Refining a minibinder against an Acetomicrobium DUF4065 protein

A phenylalanine in a loop, with a proline beside it, marked the binding site on the target, a DUF4065 domain-containing protein from Acetomicrobium. Facing it was a helical minibinder of 84 residues.

Target sequence: MNSKKFPDKRIDREITEQLIIYILANYEEKTQLTEKVLRNLVYYCDLNYHRLYGETITKSSRYKKTERRLLNPELSSVIHDLLKNKIIKRIFCTSPDGKLKSYYASAFPFCPSAFTDEQRRIIDETIRQHVSSR

Starting binder sequence: ESFSEKLKRLLELGDKVLEGGSEEDAEQFRQQLEKVAATNNKEDLEEAMRATQKRLDEAPEENKGFYRHLIRYLRPRKEELVAQ

Modelled complex:
């Protein structure tokens, strides 16, 4: 009868955009918010929320950890669109060792009403945990 | 400063951000957007939504996403005032 695996939910692009903007707005060390850090923070927000509430904030479940990388094509698509629409931008700077690096910044403030109190608590704790583990 | 003046400055700052503005331009845009969104006047938010919609309609395709996002930022605040 039901021969297919349960279909994965598709990413909610609007809430994912708001999550990215929230992270960019609330991460204290702005120049350390590389694409890798941003992707990890989105993943851990979804993981931490799922552990407590049984669902992801983004509604995505398409994370794949390969070798030493975390991949999510749906998330990649959202990041691409935010960059294309100039809602976020990539900023280049020179690190103390002289190498060029980049980080993300948002042109928009985060929307306070985008998240429930429970979602905000998880996002804030996830950011705080990442900063503490550096 | 009237609401109409605040709104005009917001949209001018948005134009600067779209034209490759500095991080200072982006910070001024963020601050101005919060000022415009802070109004308790429903008619002001309706004016802001109409003016932003006009910019969206007139914008080249590559800039439309920016104005759609601006509308999305303003819409929940308008809905809150209507519910009062």

All structures and binding changes described here were computed, not measured. Each round altered the template, meaning the best design so far, and substitutions were carried forward only if they improved on it.

At the start, binder residues F29, R30 and L33 in helix 2 and F66, H69 and L70 in helix 4 surrounded target F108. Binder R30, L33, E34 and Y73 met the adjacent target P109.

The first round made E34D in helix 2, where the glutamate rested against target P109. In this variant, predicted recognition of the target was intact. The shorter aspartate only grazed the proline, suggesting that the original contact contributed little.

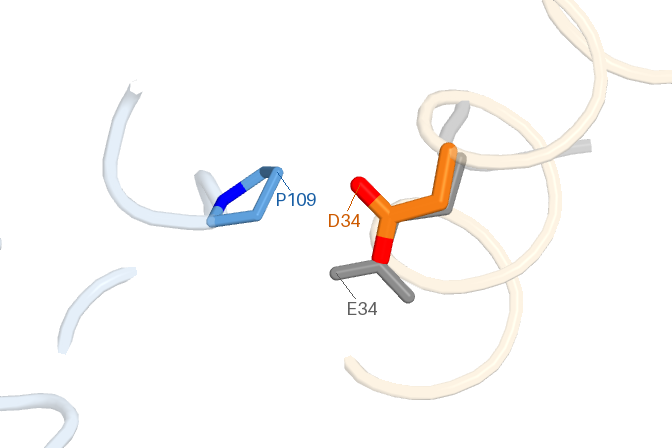
Binder E34D beside target P109, with the old side chain gray, the new one orange and the target blue. Throughout, dashed lines are the polar contacts of just the one model drawn; only those that persist from model to model count as bonds in the text.

Round two made S22V, at a loop serine that brushed target K89. The variant was predicted to bind on par with the template. Valine made equally faint contact, so its added hydrophobic surface probably went unused.

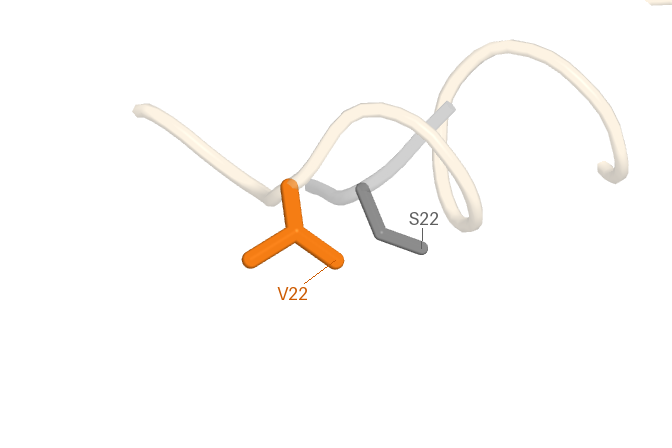
Binder S22V, with no target residue near enough to be drawn.

Round three made R72N in helix 4, where the arginine formed a salt bridge with target E17. The computed consequence was preserved binding. Asparagine had no lasting target contact, while binder E23 gained one with target I91. The bridge may have been worth little, as is common near solvent, or its loss may have been offset.

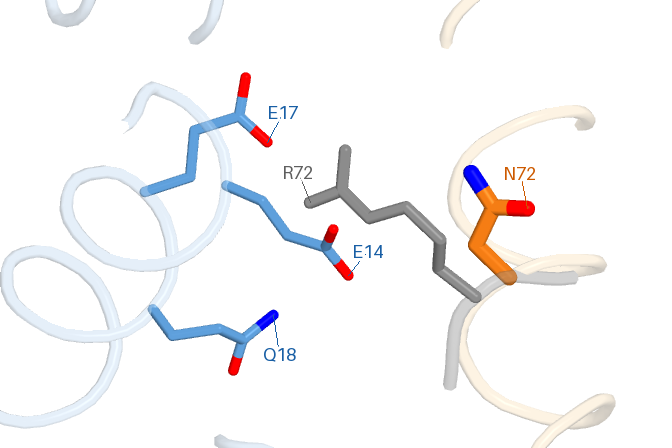
Binder R72N with target E14, E17 and Q18.

Round four combined E34S, next to target P109, with H69Q, at a histidine lying against target I87 and F108. In silico, the pair lowered affinity. Serine let go of the proline, while glutamine kept both of the histidine's partners. Losing either the proline contact or the flat histidine ring could have been responsible.

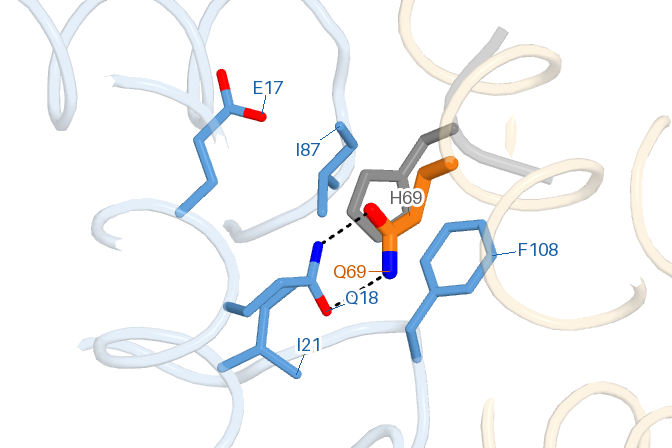
Binder H69Q with target E17, Q18, I21, I87 and F108.

Round five made F66N in helix 4, replacing a ring that leaned on target F108. With it in place, the target was predicted to be engaged far worse than by the template. No reliable bound arrangement emerged. A small polar amide was probably a poor replacement for a broad aromatic surface.

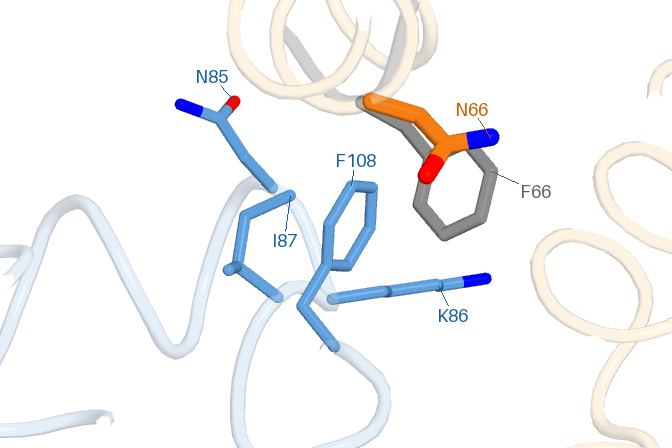
Binder F66N with target N85, K86, I87 and F108.

Round six tried F66I at the same contact with target F108. Predicted affinity fell sharply. Isoleucine still touched target F108 and also reached I87, while binder E23 gained target I91 and binder L18 lost target K86. Together, the two substitutions at position 66 suggested that hydrophobicity was not enough, and that the ring's size or shape mattered.

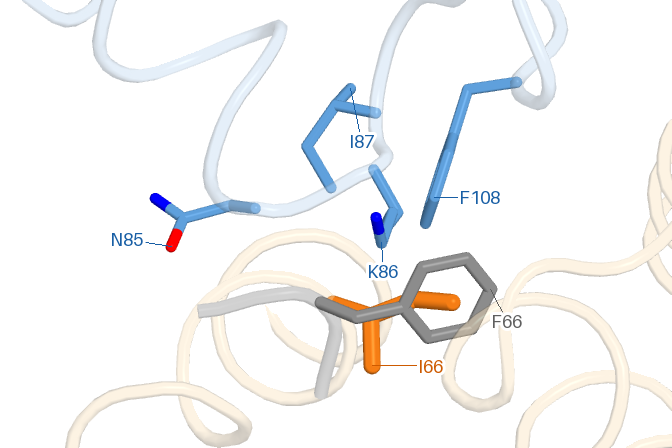
Binder F66I with target N85, K86, I87 and F108.

Round seven paired L33R, at a leucine against target F108 and P109, with R72E, at the salt bridge to target E17. Modelled recognition was far poorer, and the binder could not be placed with confidence. Arginine would bring charge into a nonpolar patch, and glutamate would face an acidic one, so either could have done the damage.

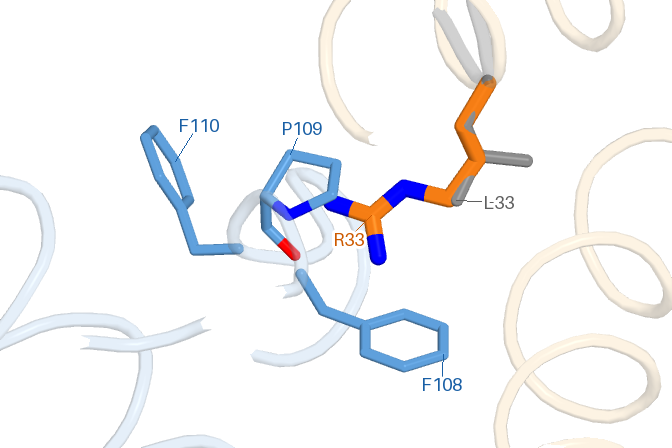
Binder L33R laid onto the earlier design's pose, with target F108, P109 and F110.

Round eight made A26L in helix 2, where alanine scarcely reached target A107. The prediction was a better binder, and it became the template. Leucine settled against target K89, A105 and A107, and binder E23 gained contact with target Y103. The larger side chain likely filled space that the methyl group had left empty.

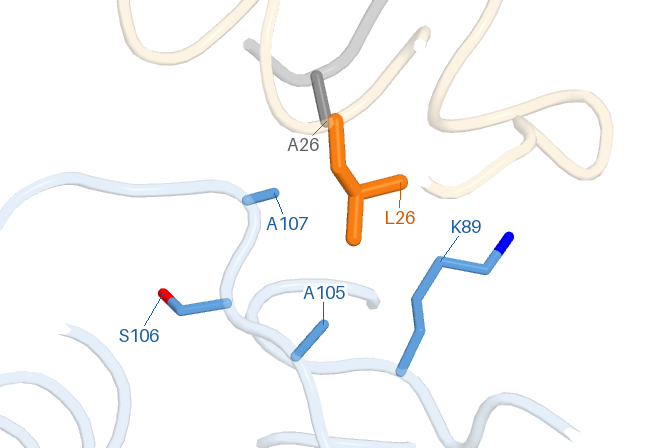
Binder A26L with target K89, A105, S106 and A107.

Round nine combined L18S in helix 1 with L70F in helix 4, replacing leucines that touched target K86 and F108, respectively. The computed consequence was weakened binding. Serine nearly lost the lysine, phenylalanine stayed against target F108, and binder Y73 picked up target C111. Lost packing on the lysine's hydrocarbon stem and crowding by the new ring were both plausible causes.

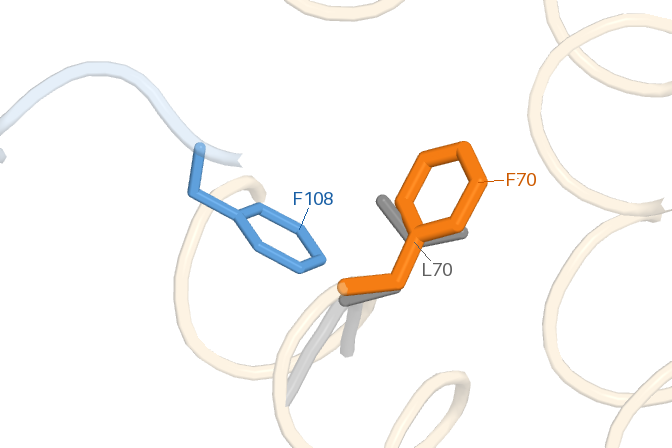
Binder L70F with target F108.

Round ten made E23D and L33F in helix 2. The glutamate had touched and hydrogen-bonded to target Y103, and the leucine had covered target F108 and P109. In silico, affinity dropped. Aspartate exchanged the hydrogen bond for a salt bridge to target K30 and lay against I91 and Y103. Phenylalanine kept only the proline, while binder Y73 gained hydrogen bonds to target Q18 and the P109 backbone. The new polar contacts apparently did not repay what was lost.

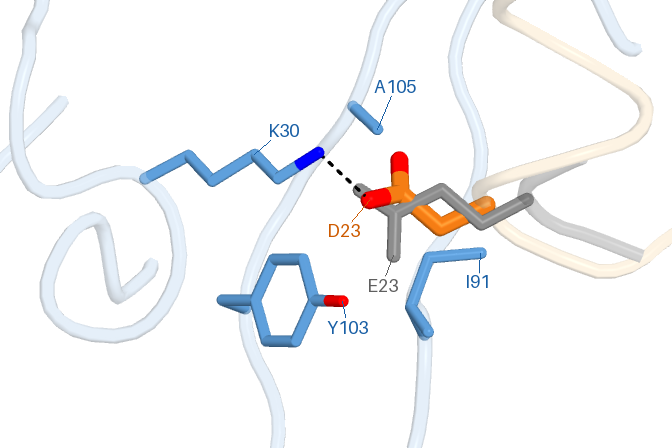
Binder E23D with target K30, I91, Y103 and A105.

Round eleven joined L26A, at the leucine against target K89, A105 and A107, with H69R, at the histidine against target I87 and F108. With both in place, modelled engagement was worse than the template's. Arginine kept the histidine's partners and added salt bridges to target E14 and E17, but alanine only skimmed target A107, and binder E23 no longer rested on target Y103. Undoing round eight could explain the decline, leaving the arginine's own effect uncertain.

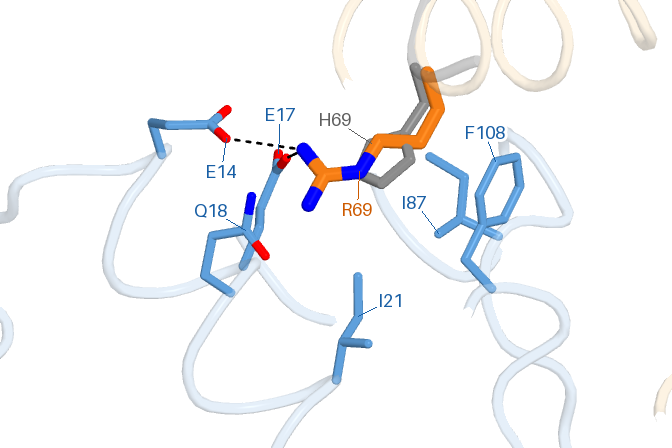
Binder H69R with target E14, E17, Q18, I21, I87 and F108.

Round twelve made L33I, against target F108 and P109, and E80S, at a helix 4 glutamate just within reach of target S113. Predicted affinity stayed about the same. Isoleucine kept both partners, and serine had no steady one. Binder R72 gained target E14, binder Y73 hydrogen-bonded to the target P109 backbone, and binder L26 lost target A105. An aliphatic side chain of equal size seemed an adequate stand-in at position 33.

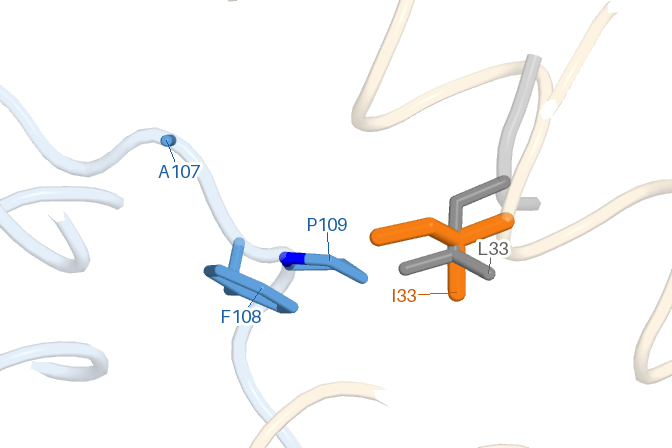
Binder L33I with target A107, F108 and P109.

Round thirteen combined V17F, at a helix 1 valine that grazed target K86, K89 and A107, with F29Y, at a ring against target A107 and F108. Predicted recognition was intact. The new phenylalanine met target K86 and A107, but the tyrosine kept only A107, and binder R30 lost its hydrogen bond to the target S106 backbone. Gains and losses may have cancelled.

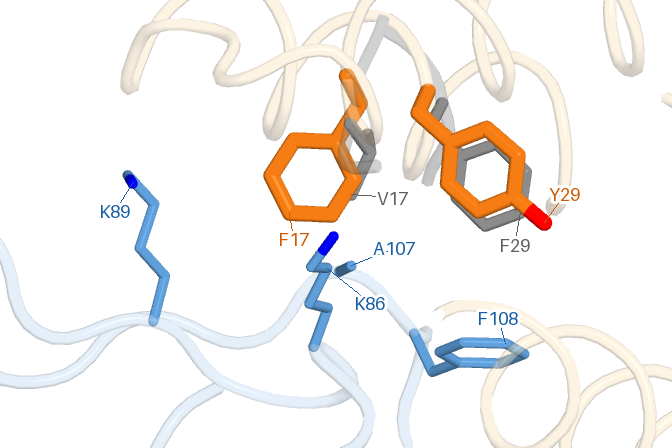
Binder V17F and F29Y with target K86, K89, A107 and F108.

Round fourteen made L33Y, again at the leucine touching target F108 and P109. The variant was expected to bind about as well as the template. Tyrosine kept only the proline, and binder Y73 formed the same hydrogen bonds as in round ten. An aromatic ring thus appeared tolerable here, hinting that E23D contributed to that earlier decline, although it was never tested alone.

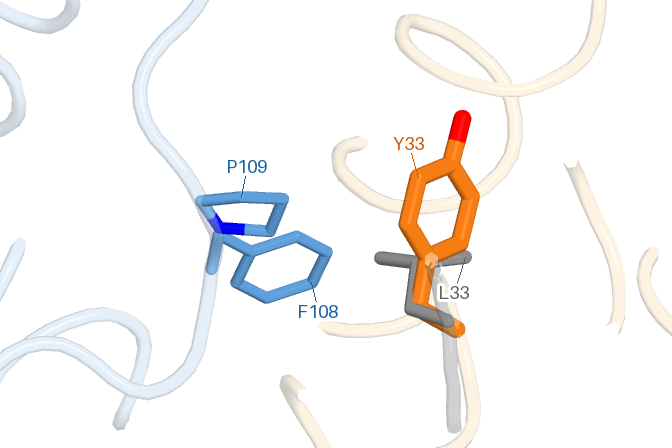
Binder L33Y with target F108 and P109.

Round fifteen made H69F and P76M in helix 4. The histidine had touched target I87 and F108, while the proline had no stable target contact. The computed consequence was strengthened binding, and both substitutions entered the template. Phenylalanine added target E17 and I21 to the histidine's partners, and methionine reached target C111. Binder R72 gained target E14, and binder E80 touched and hydrogen-bonded to target S113. Broader nonpolar packing may have helped, as may removing a proline from a helix, but neither substitution could be credited alone.

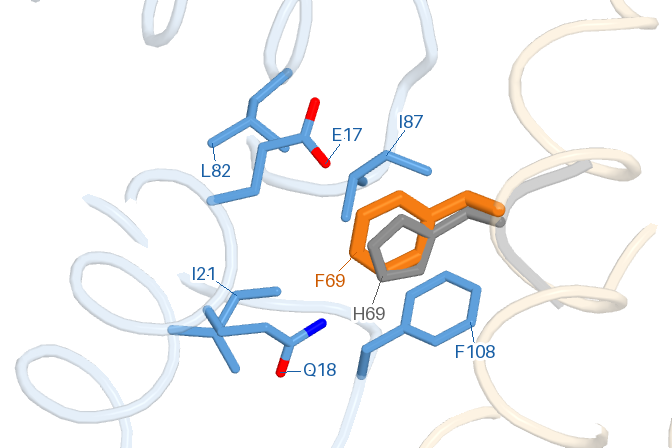
Binder H69F with target E17, Q18, I21, L82, I87 and F108.

Round sixteen made L26I, where leucine lay across target K89, A105 and A107. In silico, affinity was essentially unaltered. Isoleucine lost target A105 but kept the other two, which suggested that nonpolar bulk mattered more here than exact branching.

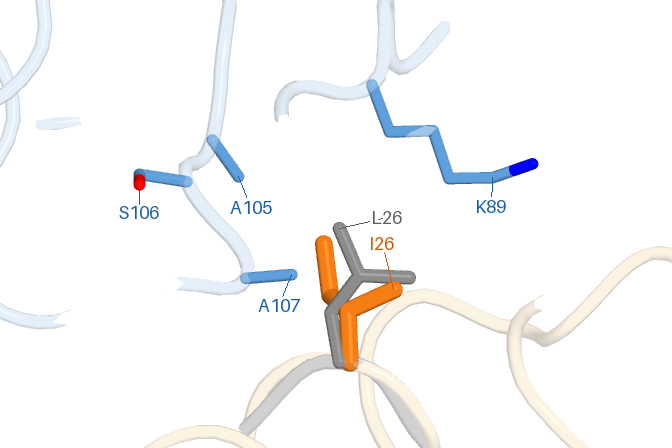
Binder L26I with target K89, A105, S106 and A107.

Round seventeen made G21E, at a loop glycine that lightly touched target K89 and, in the starting design, had formed a backbone hydrogen bond to it. With glutamate in place, predicted engagement was far worse than the template's. There was no dependable pose whose contacts could explain this. Glycine may have allowed a backbone turn or close approach that glutamate could not.

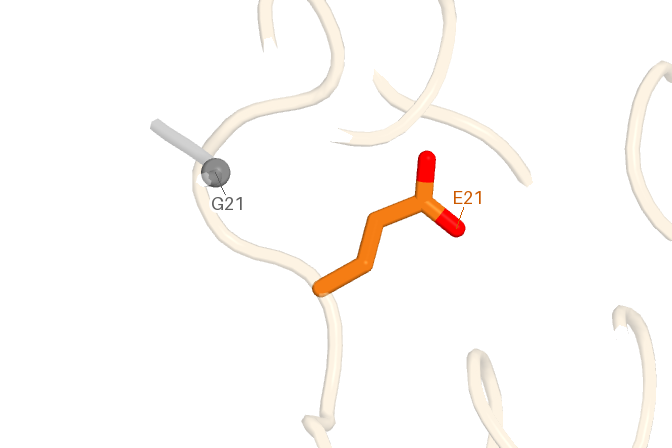
Binder G21E laid onto the earlier design's pose, with no target residue near enough to be drawn.

The best design overall came from round fifteen and carried A26L, H69F and P76M. It was predicted to bind far better than the starting design, with a confidently modelled interface.

Final binder sequence: ESFSEKLKRLLELGDKVLEGGSEEDLEQFRQQLEKVAATNNKEDLEEAMRATQKRLDEAPEENKGFYRFLIRYLRMRKEELVAQ

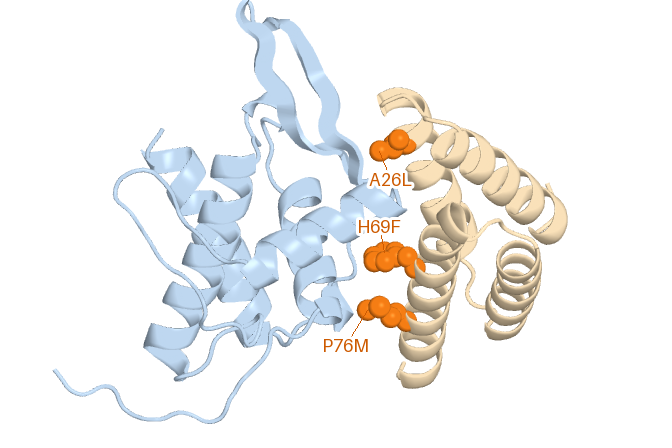
The final complex, with the target pale blue, the binder pale orange and the side chains from A26L, H69F and P76M as orange spheres.

The predictions favored a binder that enclosed target F108 and P109 in a largely nonpolar cradle, formed by binder F29, R30, L33, F66, F69, L70 and Y73. Position 66 did best with phenylalanine, while position 33 accepted leucine, isoleucine or tyrosine. Beside this core, they favored leucine or isoleucine at binder position 26, against target K89 and A107, and the binder pair F69 and M76, reaching target I21 and C111. Salt bridges were an unreliable guide to improvement. The changes to avoid were replacing binder F66 with a smaller side chain, shrinking position 26 to alanine, exchanging the loop glycine at 21 for glutamate, and combining a positive charge at 33 with a negative one at 72.